# A nanobody against a Bacillales HTH domain-containing protein

The surface covered by this nanobody was largely helical, with flanking loops and a mix of aromatic, aliphatic and charged side chains. It belonged to an HTH domain-containing protein from Bacillales, and the sequence used may represent a single domain. All structures and changes in binding were computed, and none was measured experimentally.

Target sequence: MSKNIYNEFQIKELEKNPNVLSASERSISYSPEFKLKAVTDYKNGKAPSQIFIEQGFDLDMIGKKQPQRCLKRWRDFIRKVWRGRFSYGT

Starting nanobody: QVQLQESGGGLVQAGGSLRLSCAASGRTSSIFLVGWFRQAPGKEREFVATIVVRSGGTYYTDSVKGRFTISRDNAKNTVYLQMNSLKPDDTAVYYCAAVGYDERTRTLVPGDPYWGQGTQVTVSS

Computed backbone of the complex, before any changes:
Amino acid sequence: MSKNIYNEFQIKELEKNPNVLSASERSISYSPEFKLKAVTDYKNGKAPSQIFIEQGFDLDMIGKKQPQRCLKRWRDFIRKVWRGRFSYGT
Amino acid sequence: QVQLQESGGGLVQAGGSLRLSCAASGRTSSIFLVGWFRQAPGKEREFVATIVVRSGGTYYTDSVKGRFTISRDNAKNTVYLQMNSLKPDDTAVYYCAAVGYDERTRTLVPGDPYWGQGTQVTVSS
């Protein structure tokens, strides 16, 4: 969840980015493909901000801490996908 | 509209090896993740390993790291689980599972995964 509040113009601009599924006043929903690429690039030593800049995001618009928060959340993306479908996994 | 069929299970002595196969058919281009799960008698089904189809990234439960390897043959739509240094505690029915991808919405298909029928692995001491 983003800590920024996005206006209607910003939401429209965000939704033009192919890595964005949808945006709202308080959140940006990113594609699974972007999450996987981002985690891979991060593990290979790329900074969270650089990952987002290279994919066309304006950090002043989305929030300068948004990339780091996303990568922290996405570390366990694969495990969470399976856990959510079982509700009772290990 | 994906069907999964496991094979390669059997009886093996402790320390031995087996290779399980998970053959996918149907709309296999929509598969995002493939995973292996196992269920021992009296226990809940547990995660073993998964592979991300597009990237080839792999993830393992701690108890099998260094002993099991998951891999994929793109040409055959088949995922393998190479199981080495098998222990009696690895005895279980092994299930293949897949999570789909909706190309129109660019999201993972929600709800239950596609499941195979299971293959028995028995490791004798």

Residues are numbered sequentially along each chain, without an antibody numbering scheme. Each candidate was made by replacing binder residues in the best design so far.

## The area around target E33 and W82

Y101F, in CDR3, was predicted to be deleterious, and the starting design was retained. The tyrosine had rested against target E33 and hydrogen-bonded to it, whereas the phenylalanine variant could not be placed reliably. Since only a hydroxyl was removed, that group probably helped position the starting binder.

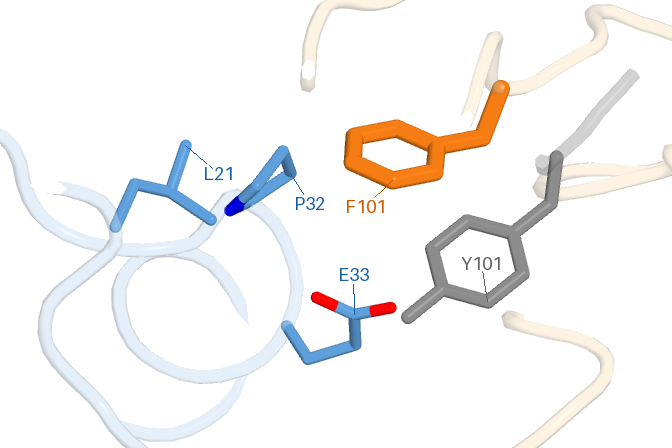
Y101F beside target L21, P32 and E33, with the old side chain gray, the new one orange and target residues blue. Throughout, dashed lines are the polar contacts of just the one model drawn; the description keeps to bonds found in a majority of the models.

T50N, in CDR2, gave a predicted gain and was carried forward. Both side chains touched target W82 and hydrogen-bonded to it, so the longer amide may simply have offered better geometry. Elsewhere, binder F47 reached target W82, binder Y59 met target K43, and the backbone of binder T58 bonded to target N44. Binder L33 left target I78 and V81.

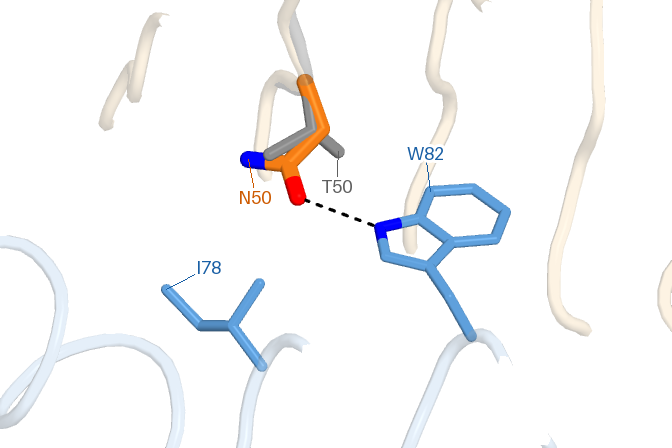
T50N near target I78 and W82, with the old binder laid onto the new pose.

With E103K/D112S in CDR3, computed binding went up, and both replacements were kept. The glutamate had made no lasting contact, but the lysine formed a salt bridge with target E33. Binder Y101 gave up that residue, hydrogen bond included, for target P32 and F86. Position 112 had no steady partner before or after. Charge pairing was the likelier explanation, although neither replacement was tested alone.

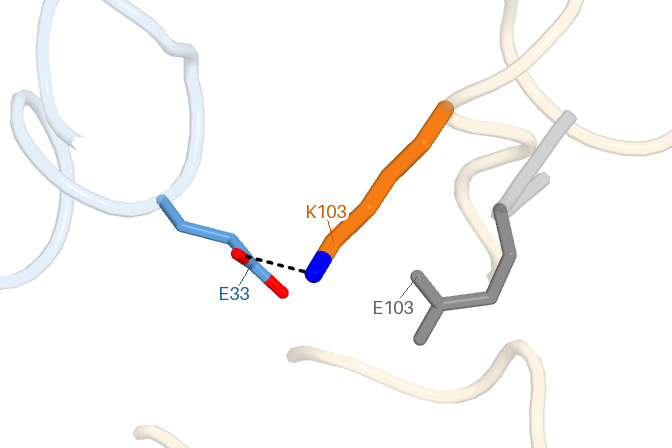
E103K beside target E33.

## The rim around target K37, L21 and F86

S55D/R106I was predicted to be beneficial and became the best design so far. In CDR2, aspartate kept the serine's contact with target K37 and added a salt bridge, despite lying near the like charge of target D41. In CDR3, isoleucine preserved the arginine's packing against target L21 and Y88 and added target P32, while a backbone hydrogen bond to Y88 disappeared. Binder R54 also gained hydrogen bonds to target N19 and Q55. The charge pair, the nonpolar packing or both could have been responsible.

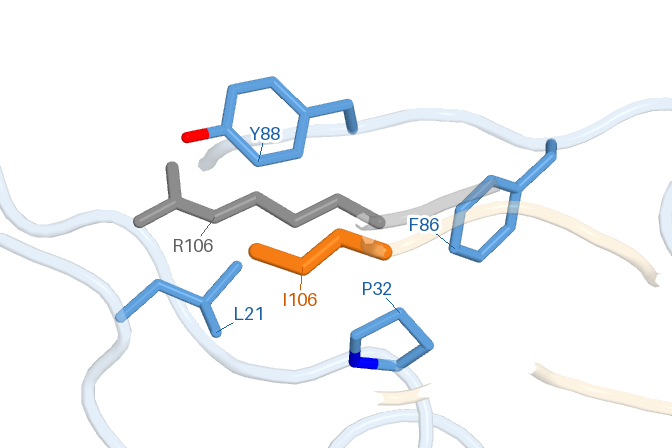
R106I among target L21, P32, F86 and Y88.

D55F/L108P brought a predicted loss and was set aside. Phenylalanine lay against target E33 and K37 but could not supply the aspartate's salt bridge. In CDR3, the leucine had spanned target G84, R85 and F86, of which proline reached only F86. Binder R54 lost both hydrogen bonds as well. Either replacement could have accounted for the result.

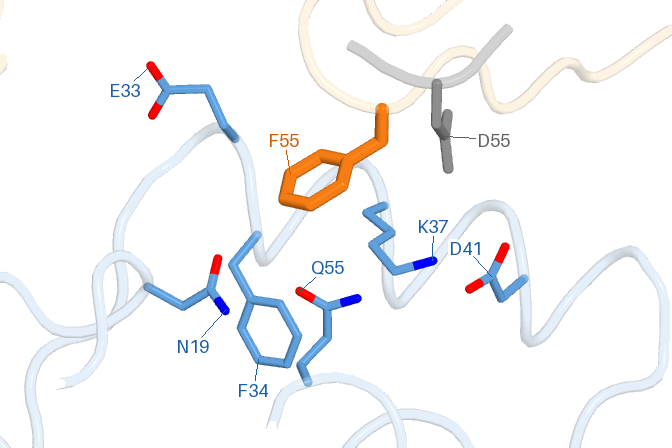
D55F with target N19, E33, F34, K37, D41 and Q55.

## CDR1 against target L36

For L33A/T58Y, computed binding fell sharply, and the pair was dropped. The CDR1 leucine had bridged target L36 and W82, while the shorter alanine touched only W82. Position 58 in CDR2 bonded to target N44 through its backbone with either side chain. This pointed to lost hydrophobic packing at position 33, though a cost from the bulky tyrosine could not be excluded.

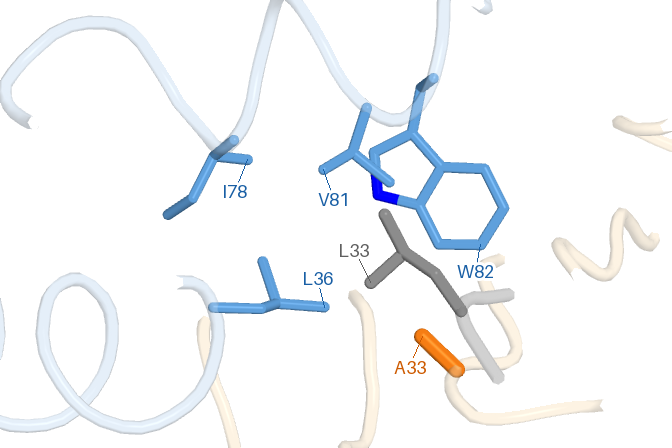
L33A among target L36, I78, V81 and W82.

F32V was predicted to be neutral, and phenylalanine stayed. Its ring had covered target P32, E33, L36 and V81, while valine retained E33 and L36. The ring's extra reach apparently added little, or was offset by a new contact between binder P113 and target G84.

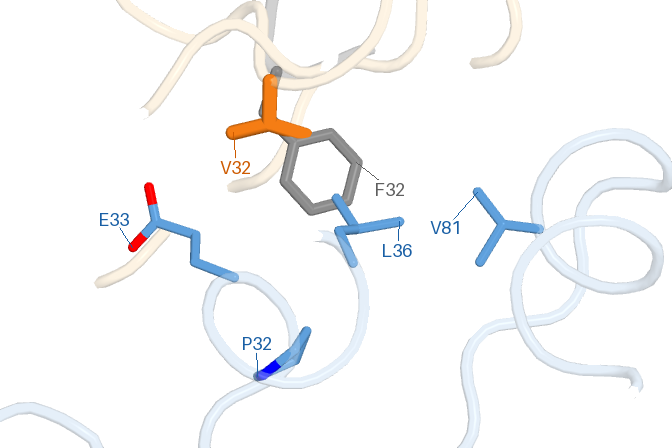
F32V beside target P32, E33, L36 and V81.

## CDR3 across target E33 and F86

K103R lowered computed binding and was not kept. Arginine formed a salt bridge with target E33 just as lysine had, so the local contacts did not explain the difference. Binder R54 lost its hydrogen bonds to target N19 and Q55, suggesting that the broader charged group may have disturbed its surroundings.

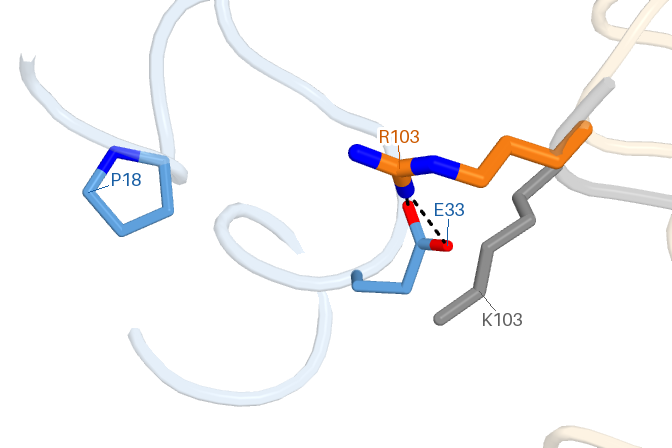
K103R near target P18 and E33.

The T107Y/L108G candidate showed a large predicted loss and was discarded. The threonine had only grazed target F86, and tyrosine settled against target L21. Glycine gave up the leucine's hold on target G84, R85 and F86, merely brushing L21 and P32. The binder shifted, and its N50 no longer packed against target W82. Removing the leucine plausibly loosened CDR3, but the tyrosine may also have displaced it.

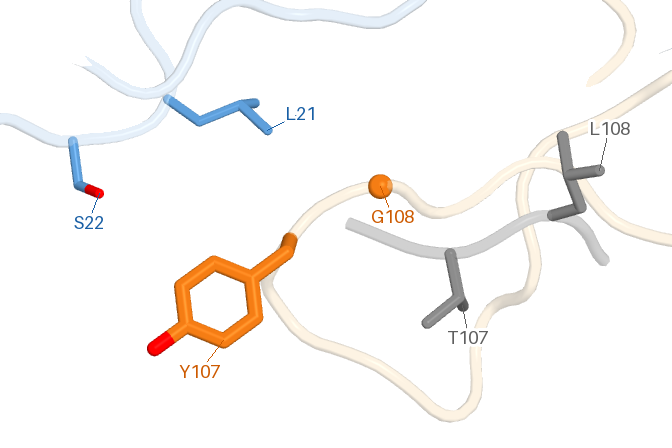
T107Y/L108G near target L21 and S22, with the old binder laid onto the new pose.

## The CDR2 face

N50T/T107G was predicted to be deleterious, so neither replacement was adopted. Threonine made only marginal contact with target W82, losing the asparagine's hydrogen bond and packing, and glycine lost position 107's faint contact with target F86. In the altered pose, binder F32 and V52 left target L36. This agreed with the earlier preference for N50, although added CDR3 flexibility could have contributed.

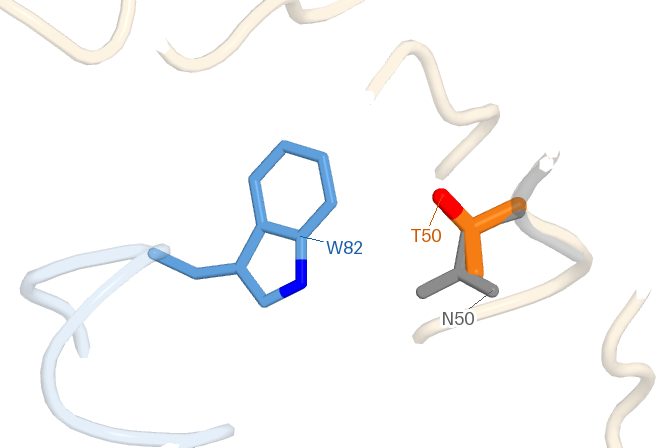
N50T beside target W82, with the old binder laid onto the new pose.

With G57N/Y59V, computed binding went down, and the best design so far stood. Where glycine had skimmed target T40, asparagine packed against it and hydrogen-bonded to target D41 and N44. Valine kept the tyrosine's contact with target K43 and added T40, while binder F32 left target P32. These mostly richer contacts did not account for the result.

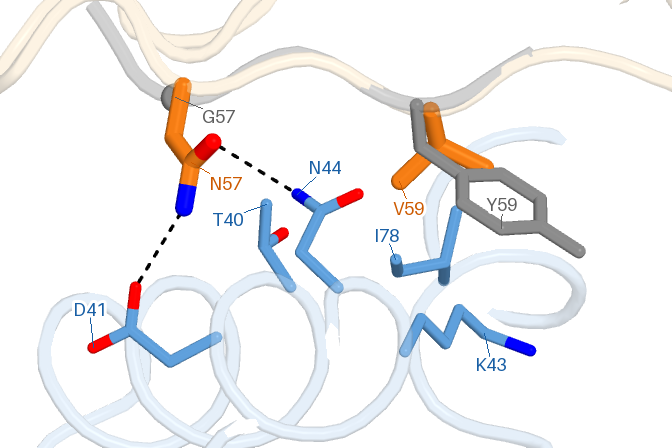
G57N/Y59V with target T40, D41, K43, N44 and I78.

R54K/D55T produced a predicted loss and was rejected. Lysine leaned on target E33 in place of the arginine's hydrogen bonds to target N19 and Q55. Threonine had no steady partner, leaving target K37 without the aspartate's salt bridge. The missing polar interactions were a plausible cause, but their shares could not be separated.

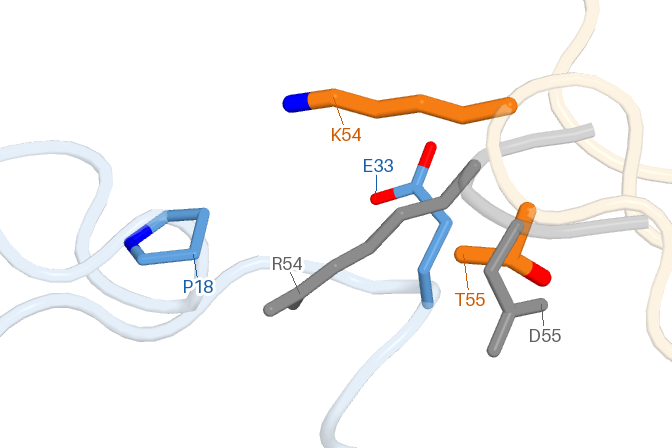
R54K/D55T near target P18 and E33, with the old binder laid onto the new pose.

Y59E was predicted to be strongly deleterious, and tyrosine was retained. The tyrosine had lain against target K43, but glutamate formed no salt bridge there and scarcely reached target T40. The binder moved, breaking the bridge between its D55 and target K37. Together with the valine candidate, this suggested that the site suited an aromatic ring alongside the lysine's hydrocarbon stem.

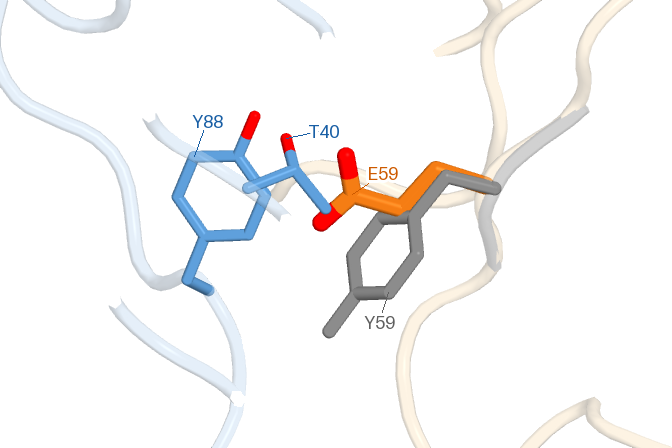
Y59E with target T40 and Y88, the old binder laid onto the new pose.

## The base of CDR3 and target W82

A98L/L108M sent computed binding steeply down and was not carried forward. The alanine had been at the fringe of target W82, and the larger leucine found no stable target contact. Methionine at 108 held target F86 but not G84 or R85, and binder N50 lost its packing on target W82. Crowding at the loop's base or a poorer fit at 108 could have been the cause.

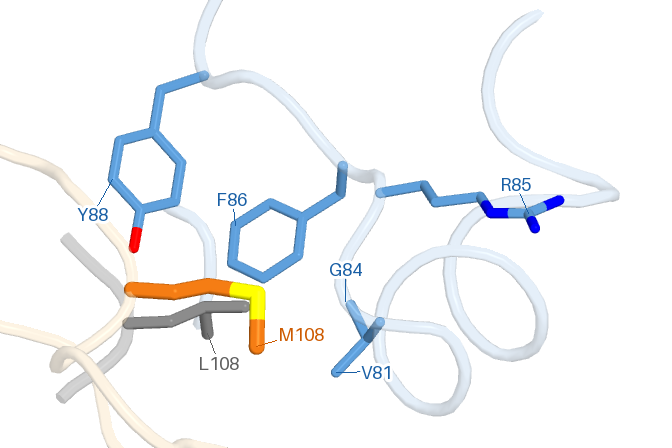
L108M among target V81, G84, R85, F86 and Y88.

N50T/P113T led to a large predicted loss and was dropped. Both original residues had contacted target W82, the asparagine also through a hydrogen bond, and the variant had no dependable pose. Threonine at 50 had allowed a pose in other designs, so losing the rigid proline may have added to the damage.

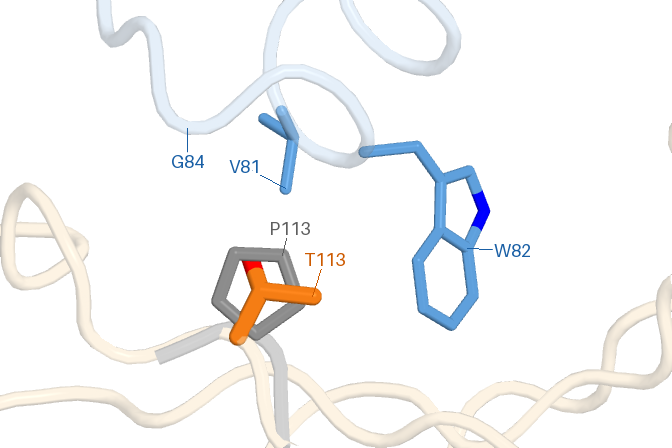
P113T near target V81, W82 and G84, with the variant laid onto the earlier design's pose.

G57D/P113V was predicted to be highly deleterious and was set aside. The glycine had lightly touched target T40 and the proline had rested on target W82, but the new complex was too uncertain to assign contacts. Valine may have failed to preserve the shape of CDR3, or aspartate may have been repelled by target D41.

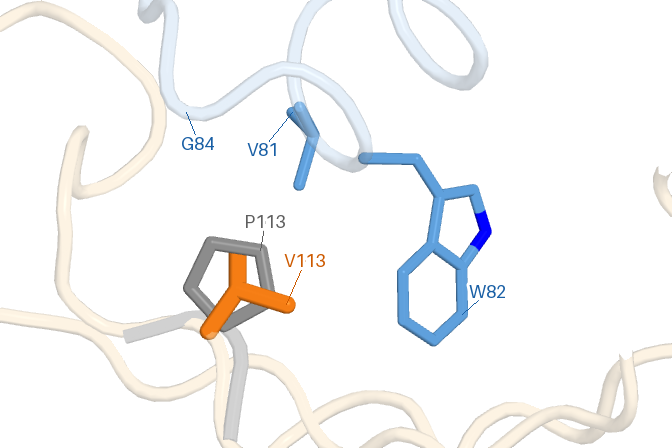
P113V near target V81, W82 and G84, with the variant laid onto the earlier design's pose.

## The whole interface

The best design overall carried T50N/S55D/E103K/R106I/D112S. It showed a large predicted gain over the start, and its interface was modelled with confidence.

Final nanobody: QVQLQESGGGLVQAGGSLRLSCAASGRTSSIFLVGWFRQAPGKEREFVANIVVRDGGTYYTDSVKGRFTISRDNAKNTVYLQMNSLKPDDTAVYYCAAVGYDKRTITLVPGSPYWGQGTQVTVSS

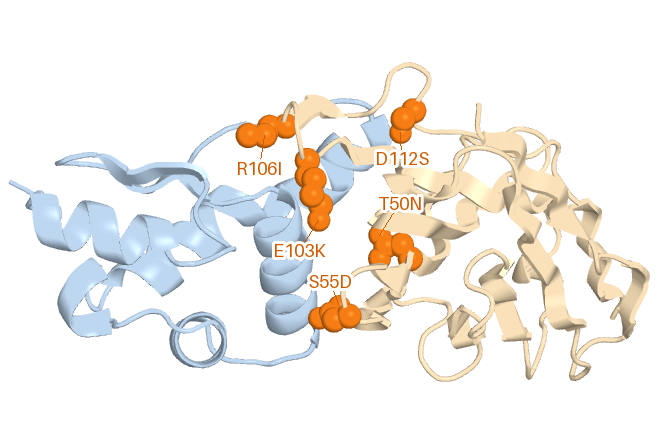
The final complex, with the target pale blue, the binder pale orange and side chains that differ from the start as orange spheres.

The predictions favored a hydrophobic enclosure for target W82, built from binder L33, F37, A97, V99 and P113, with N50 supplying a hydrogen bond. Beside it, they favored nonpolar coverage from binder Y101, I106 and L108 across target L21, P32 and the loop from G84 to Y88. At the rim, the preferred design paired lysine at 103 with target E33, aspartate at 55 with target K37, arginine at 54 with target N19 and Q55, and tyrosine at 59 with target K43.

Single replacements supported binder N50, Y59, K103 and, in the starting design, Y101, while position 32 tolerated valine. The predictions argued against glutamate at 59 and against treating similar side chains as interchangeable at 101 or 103. Less certainly, because the replacements came in pairs, they discouraged shrinking binder L33, enlarging G57 or A98, removing the charge of D55, or replacing L108 or P113.